Student: The target is YtrA, an HTH-type transcriptional repressor from Bacillota, and the binder is a 94-residue minibinder.

Target sequence: MQLKDQIKCAIATGRLRPGEQLPTVRQLAVELRINPNTVSRVYSELEREGLLATRQGKGSFVQEKNVVSPALPVLEKLIDDLLVRALELGFSIDQVMDILQKKVKEAEPIGPEKGKRE

Starting design: SKKKKLKKKLRKKIKKGAKRLYEIQKEEYKNNPRQLRIARRTYRRLLRRYLRRVDRAAAGGGAGEAYLEALAERSDPSYALIFFLLFNQMLQNQ

Co-folded model of the target and the binder:
């Protein structure tokens, strides 16, 4: 997963909350052992997309005014890619929906299991 | 002393960031015992590594104090994001 998508995911899941400060470009590059230019580019892109705000002399912060989830475009893209690939493999939309429903049931915290029978 | 106060403040920030990461992952993996065990192991490893860096710097001289001051400039959310990103890197390397 690319750094940009991971930061978007962190915002969407509450690991990084509105108004909270990101590490500096240098700090994050050191911690992740990646090129600081990559981090700088990602921060600039997220700022342009309205997910981050830069405060002079203070650094980058998660944008506080977010009526629509900043992760929605990312999720929409992932779903589009899934659908394209499923159709290429010969699955219908109905088959994709059935598989998704099954996987959702498997992920549910309270299942229909009645206790130990095995 | 100044180094002792910085150490205590920084350890608290690091633990808070790591706890936020783990609590979210624990909820995400609650029905997947294998994934939960991996997440717990990885969380403990990341936390231990960071706290050891802080403790080592606190035991050092003036260079250790400068390192602690640089780390303390980070806000609490910075550690939660850092831990999330490092966690993902460790999973990719396993």
């Amino acid at each position: 997963m690319q750094l940009k998508d991971q930061i978007k995911c962190a915002i969407a899941t509450g690991r990084l909350r509105p108004g909270e400060q990101l590490p500096t470009v240098r700090q994050l590059a050191v911690e992740l052992r990646i090129n600081p230019n990559t981090v700088s580019r990602v921060y600039s892109e997220l700022e342009r997309e309205g997910l981050l705000a830069t405060r002079q002399g203070k650094g980058s912060f998660v944008q506080e005014k977010n009526v629509v989830s900043p992760a929605l475009p990312v999720l929409e893209k992932l779903i589009d890619d899934l659908l394209v690939r499923a159709l290429e493999l010969g699955f219908s939309i109905d088959q994709v929906m059935d598989i998704l429903q099954k996987k959702v049931k498997e992920a549910e915290p309270i299942g229909p299991e009645k206790g130990k029978r095995e | 002393s100044k180094k002792k106060k910085l150490k205590k403040k920084l350890r608290k920030k690091i633990k808070k960031g790591a706890k936020r990461l783990y609590e979210i992952q624990k909820e995400e993996y609650k029905n997947n015992p294998r994934q939960l065990r991996i997440a717990r192991r990885t969380y403990r490893r990341l936390l231990r590594r960071y706290l050891r860096r802080v403790d080592r710097a606190a035991a050092g001289g003036g260079a250790g104090e400068a390192y602690l001051e640089a780390l303390a400039e980070r806000s609490d959310p910075s550690y939660a994001l850092i831990f999330f990103l490092l966690f993902n890197q460790m999973l990719q390397n396993q």

How does it sit?

Tutor: The structures and binding effects here are all model predictions, not experimental findings. The binder's fourth helix lays Leu81, Ile82, Phe84, Leu85 and Leu86 on a largely hydrophobic target patch including Leu3, Ala10, Leu16, Leu22, Pro23, Leu28 and Leu32. Its first helix surrounds target Arg15, and its second reaches target Glu31. Each round of changes is compared with the reference, the best design so far.

Student: The first round is Tyr50His, Ala80Met and Ile82Leu. Tyr50 hydrogen-bonds to target Glu31, Ala80 grazes target Arg15, and Ile82 packs against target Pro23 and Glu31. Is the target predicted to be held more firmly?

Tutor: No, far less firmly, with no reliable pose. Shortening Tyr50 or reshaping Ile82 may disturb the fit around Glu31, but the effects are inseparable.

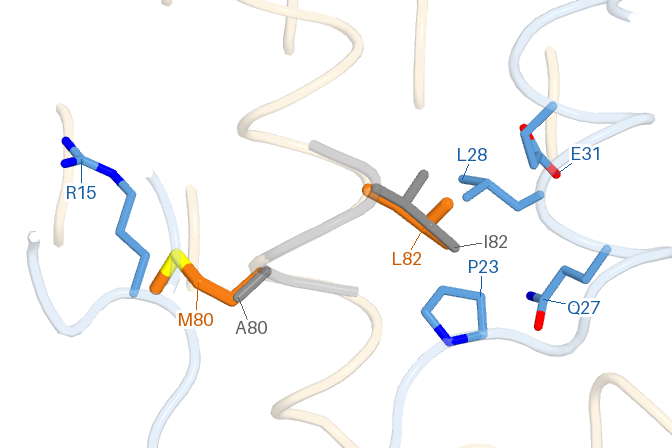
Ile82Leu and Ala80Met near target Arg15, Pro23 and Glu31, with old side chains gray, new ones orange and target residues blue. Dashes in these pictures mark polar contacts in a single prediction; the text goes by what most predictions agree on, which may be fewer bonds.

Student: What happens to binding with Ser75Gly and Ile82Phe? Ser75, in a loop, brushes target Gln21, and Ile82 rests on target Pro23 and Glu31.

Tutor: It likely drops sharply, and the model cannot place the binder with confidence. The site may prefer isoleucine's shape to leucine's or phenylalanine's, though glycine could also loosen the loop.

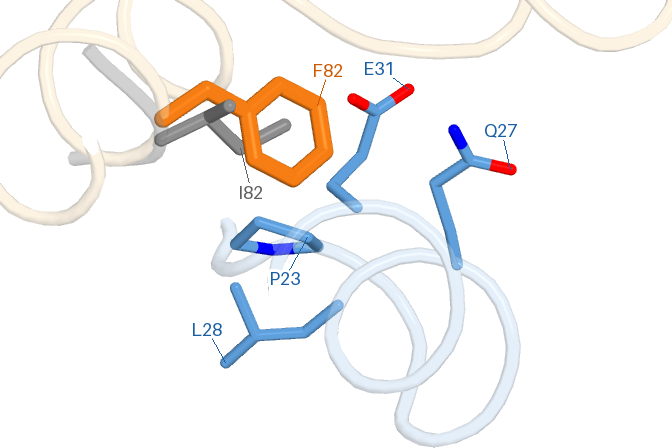
Ile82Phe beside target Pro23, Gln27, Leu28 and Glu31.

Student: Is it predicted to bind better with Asn31Glu, Arg74Phe and Leu85Phe? The binder's Asn31 and Arg74 lack steady contacts, while Leu85 nestles among target Leu3, Gln6, Leu28 and Leu32.

Tutor: No, the prediction is much worse, with no dependable pose. One suspect is crowding by a rigid ring at 85.

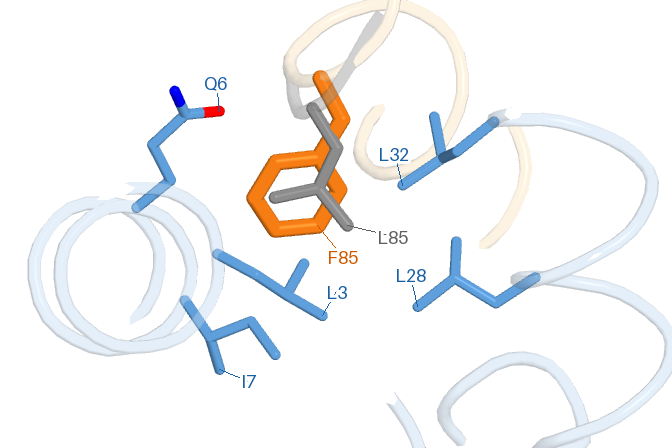
Leu85Phe among target Leu3, Gln6, Ile7, Leu28 and Leu32.

Student: Are Ile24Trp, Ser75Gln and Ser78Ile likely to harm binding? Ile24 leans on target Arg15, Ser75 brushes target Gln21, and Ser78 shares a backbone hydrogen bond with that glutamine.

Tutor: Yes, likely very harmful, and no convincing pose emerges. Each change adds bulk where room may be scarce.

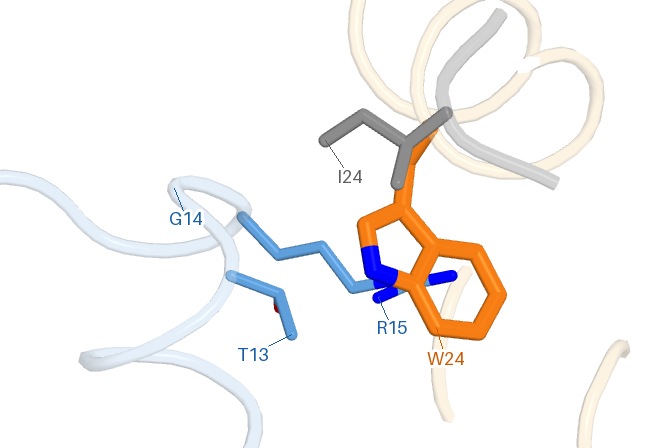
Ile24Trp, laid onto the earlier pose, near target Thr13, Gly14 and Arg15.

Student: How well is it expected to bind after Ser75Asp, Ser78Ala and Phe84His? Both serines meet target Gln21, and Phe84 covers target Gln6, Ala10 and Arg15.

Tutor: Probably far less well, with its placement uncertain. Histidine may be too polar to replace Phe84, but the serine changes could contribute.

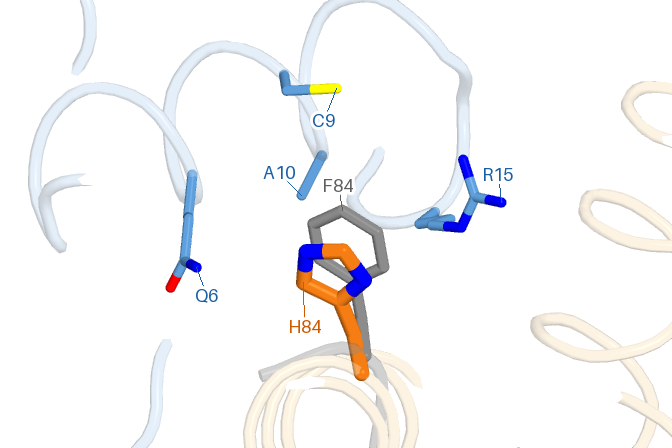
Phe84His, laid onto the earlier pose, near target Gln6, Cys9, Ala10 and Arg15.

Student: Arg74 has no steady partner, and Ala80 grazes target Arg15. I'm curious whether Arg74Tyr with Ala80Gly gives a firmer predicted hold.

Tutor: No, a much weaker one. Tyr74 packs against target Gln27 and Glu31 and hydrogen-bonds to the latter, but Gly80 loses contact and the pose shifts. Binder Arg20 stops packing on target Arg15 and Arg17, and Ser78 loses its backbone bond. Glycine may destabilize the fourth helix.

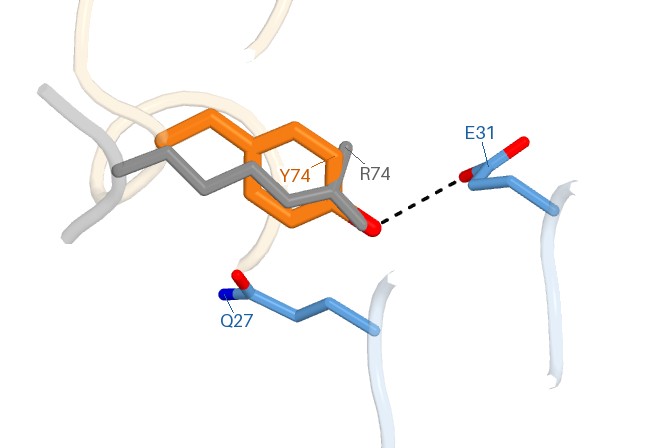
Arg74Tyr beside target Gln27 and Glu31.

Student: What happens with Gln25Glu and Arg53Tyr? Gln25 skims target Arg15, and Arg53 forms a salt bridge with target Glu31.

Tutor: Binding likely falls steeply, and no trustworthy pose remains. Tyrosine lacks the positive charge for that bridge, a plausible cause.

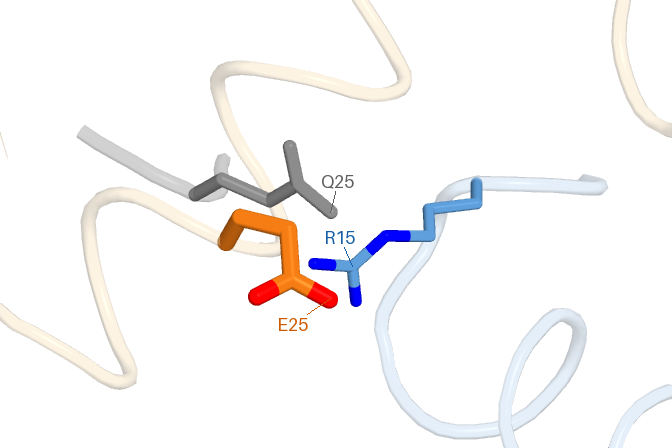
Gln25Glu, laid onto the earlier pose, near target Arg15.

Student: Is modelled binding better with Arg74Lys and Asn88Phe? Arg74 has no lasting contact, and Asn88 just reaches target Gln6.

Tutor: No, it is predicted to be worse. Lys74 packs on target Gln27, but Phe88 still only grazes Gln6, perhaps leaving a greasy ring exposed. Binder Arg20's packing and Ser78's backbone bond disappear again.

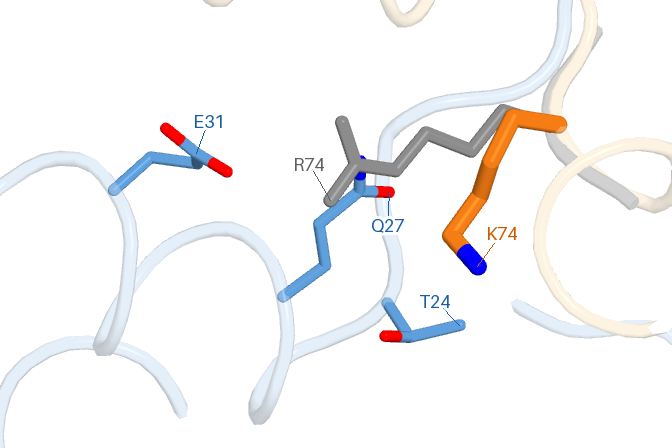
Arg74Lys near target Thr24, Gln27 and Glu31.

Student: Would Ala70Asp, Arg74Tyr and Pro77Gly hurt? Ala70 and Arg74 make no steady contact, and Pro77, early in the fourth helix, brushes target Gln21.

Tutor: No, they are likely beneficial, and this becomes the reference. Asp70 forms a salt bridge with target Arg26, Tyr74 makes its earlier contacts with target Gln27 and Glu31, and Gly77 skims target Leu16, Glu20 and Gln21. Binder Gln89 lets go of target Leu32. The added polar pairings may outweigh that loss, though Tyr74 also appeared in a poorer design, so its companions matter.

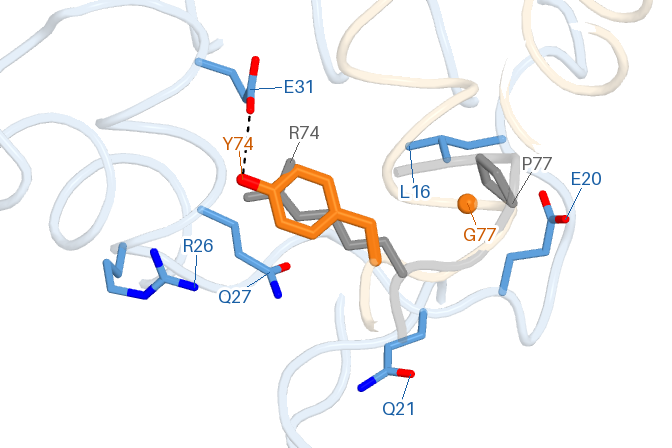
Pro77Gly and Arg74Tyr near target Glu20, Gln21, Arg26, Gln27 and Glu31.

Student: How is it predicted to bind after Gln25Ser and Ala72Glu? Gln25 skims target Arg15, and Ala72 has no steady partner.

Tutor: Probably better, so both are carried forward. Ser25 still only skims Arg15, and Glu72 finds no partner. Elsewhere, binder Leu21 packs on Arg15, Leu85 replaces Leu81 against target Ile7, and Gln89 regains its bond to target Leu32, while Tyr74 leaves target Glu31. These contacts don't clearly explain the gain.

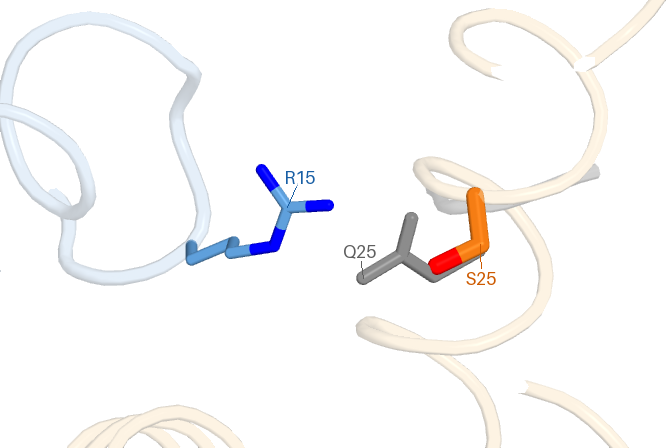
Gln25Ser beside target Arg15.

Student: Binder Arg20 packs on target Arg15 and Arg17, bonds to the Arg15 backbone and pairs with target Glu20. Tyr50 hydrogen-bonds to target Glu31. Do Arg20Asn and Tyr50Lys tighten the predicted hold?

Tutor: No, they loosen it greatly. Lys50 forms a salt bridge with Glu31 and Phe84 gains target Cys9, but Asn20 holds nothing. Asparagine is probably too short, and lacks the charge, to do arginine's job.

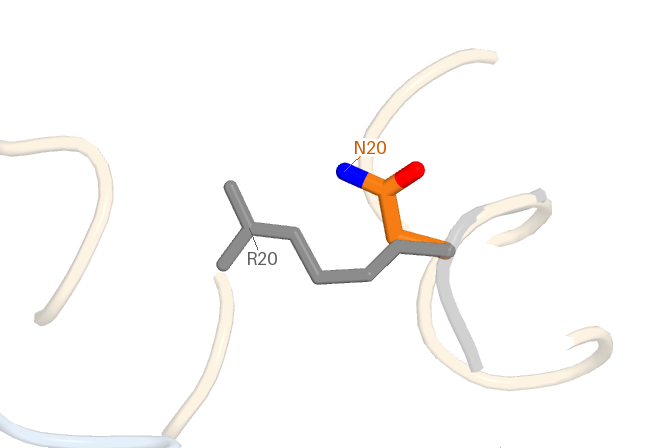
Arg20Asn, with the old binder laid onto the new pose and no target residue near enough to draw.

Student: What happens with Ile24Leu and Glu28Ala? Ile24 packs on target Arg15, and binder Glu28 forms a salt bridge with it.

Tutor: Binding likely goes down a long way. Leu24 keeps the packing and Phe84 picks up target Cys9, but Ala28 has no contact. Losing the countercharge to Arg15 is the simplest explanation, although leucine's shape may matter too.

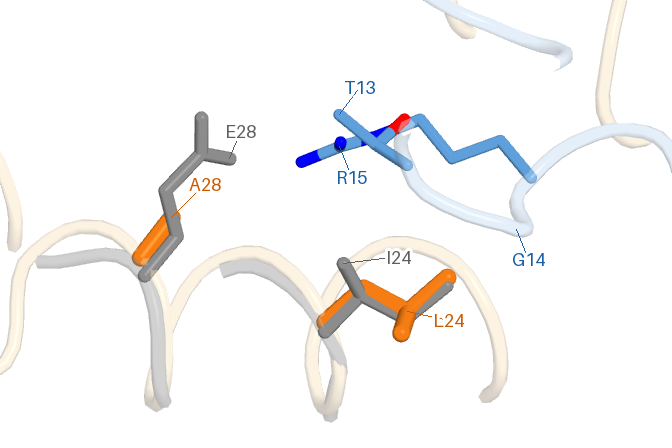
Ile24Leu and Glu28Ala near target Thr13, Gly14 and Arg15, with the old binder laid onto the new pose.

Student: Is it expected to bind better with Leu21Val and Ser78Ala? Binder Leu21 packs on target Arg15, while Ser78 now bonds to the backbone of target Gln21 and rests on target Pro23.

Tutor: Yes, it is predicted to bind better, and this is the new reference. Val21 only grazes Arg15, and Ala78 keeps Pro23 without the hydrogen bond. Tyr74 regains target Glu31 and Ser75 packs on Gln21, although Leu85, Asn88 and Gln89 lose contacts. Alanine suits a helix and may seat the neighboring loop better, but it also featured in an earlier setback, so the credit is uncertain.

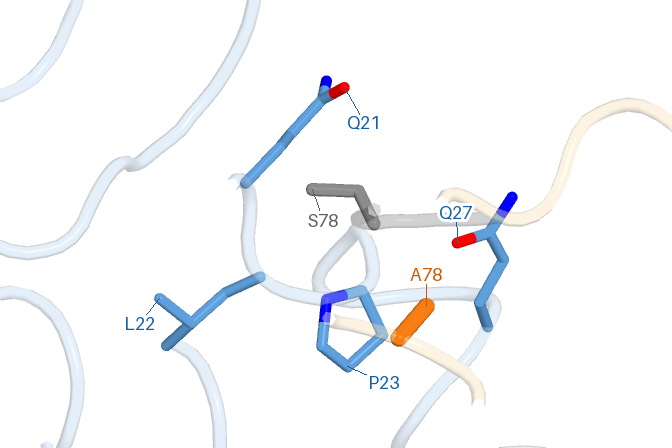
Ser78Ala beside target Gln21, Leu22, Pro23 and Gln27.

Student: Are Ile24Met and Ser75Ala likely to be harmful? Ile24 lies on target Arg15, and Ser75 packs on target Gln21 and hydrogen-bonds to its backbone.

Tutor: Yes, likely very harmful. Met24 touches Arg15 and also target Gly14, while Ala75 keeps the packing but lacks the hydroxyl for the bond. That bond may matter, or methionine may fit less well than compact isoleucine.

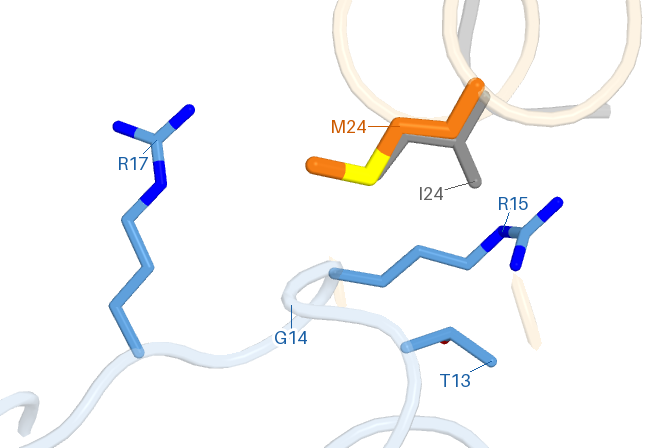
Ile24Met near target Thr13, Gly14, Arg15 and Arg17.

Student: How well is it predicted to bind after Asn31Asp and Glu65Pro? Neither binder position touches the target steadily.

Tutor: Probably less well. The new residues make no steady contact either, and Ser75 stops packing on target Gln21. Proline may distort the third helix, which leads into that loop.

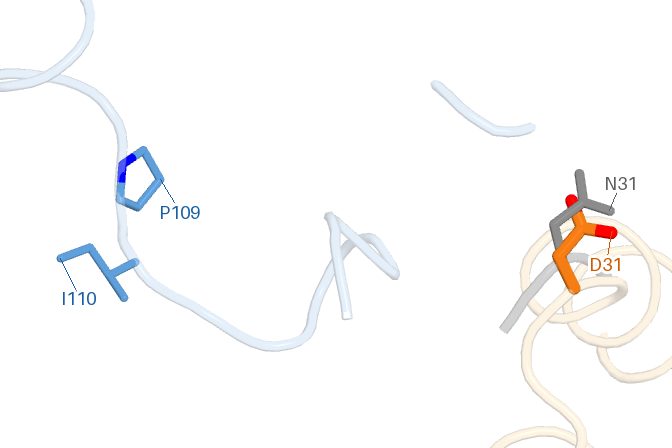
Asn31Asp near target Pro109 and Ile110.

Student: Do Asn31Leu, Gly77Ala and Leu81Tyr give a firmer predicted grip? Asn31 has no partner, Gly77 skims target Leu16, Glu20, Gln21 and Pro23, and Leu81 packs among target Ile7, Leu16, Leu22 and Pro23.

Tutor: No, a far weaker one, and the pose becomes unreliable. Tyrosine may be too large and polar for that hydrophobic hollow, and even a methyl at 77 could crowd the target.

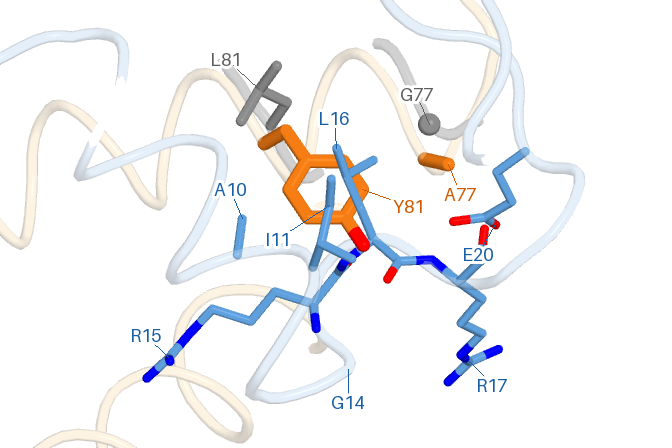
Leu81Tyr and Gly77Ala, laid onto the earlier pose, near target Ala10, Arg15, Leu16 and Glu20.

Student: What happens with Gly17Ile and Ala78Ile? Gly17 has no steady contact, and Ala78 sits on target Pro23.

Tutor: Binding likely declines sharply. Ile17 finds no partner, while Ile78 packs on target Gln21, Leu22 and Pro23 and makes a backbone bond with Gln21. Yet Asp70 loses target Arg26, and binder Arg20 and Ser75 lose packing. The added bulk may wedge the surfaces apart, so more local contact need not help.

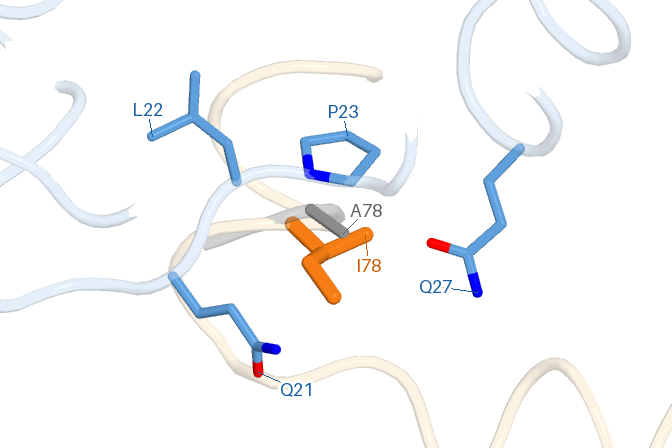
Ala78Ile against target Gln21, Leu22, Pro23 and Gln27.

Student: Is computed binding better with Glu73Pro and Asn88Ser? Glu73 grazes target Gln27, and Asn88 now hydrogen-bonds to target Gln6.

Tutor: No, it is expected to be worse. Pro73 and Ser88 only graze those partners. Binder Gln92 gains a bond to target Gln2, but Tyr74 loses its hydrogen bond, and Ser75 and Leu81 lose some packing. Serine may be too short, and proline may reposition the adjoining loop.

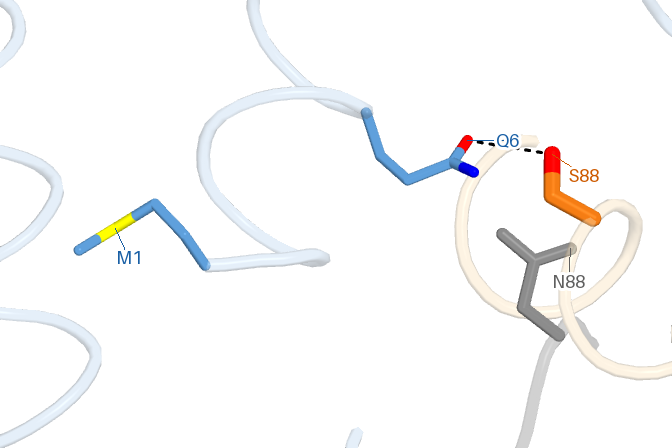
Asn88Ser near target Met1 and Gln6.

Student: Which design is best overall?

Tutor: The one carrying Leu21Val, Gln25Ser, Ala70Asp, Ala72Glu, Arg74Tyr, Pro77Gly and Ser78Ala. It is predicted to bind far better than the start, with a confidently modelled interface in which Ser25 hydrogen-bonds to target Arg15.

Final design: SKKKKLKKKLRKKIKKGAKRVYEISKEEYKNNPRQLRIARRTYRRLLRRYLRRVDRAAAGGGAGEAYLEDLEEYSDGAYALIFFLLFNQMLQNQ

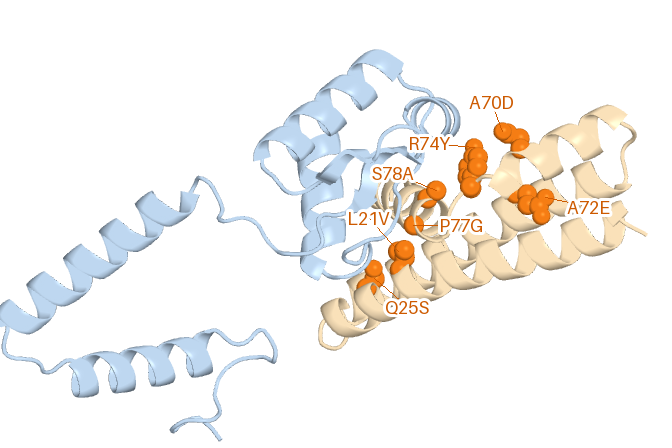
The final complex, with the target pale blue, the binder pale orange and side chains that differ from the start as orange spheres.

Student: So what does this target want from a binder?

Tutor: The predictions favor a close-fitting hydrophobic face of Leu81, Ile82, Phe84, Leu85 and Leu86, with polar partners around it. Around target Arg15, they favor long, positive Arg20, branched Ile24, small Ser25 and negative Glu28. Target Glu31 is met by hydrogen-bonding Tyr50 and Tyr74 and positive Arg53, target Arg26 by acidic Asp70, and target Gln6 by Asn88. Near target Gln21 and Pro23, small residues fare best: Ser75 with its hydroxyl, Gly77 and Ala78.

They disfavor bulk at 78, larger rings at 81, 82 or 85, removing the charges at 20, 28 or 53, glycine at 80, and proline in the third helix. Because the changes always came in groups, each preference remains an inference.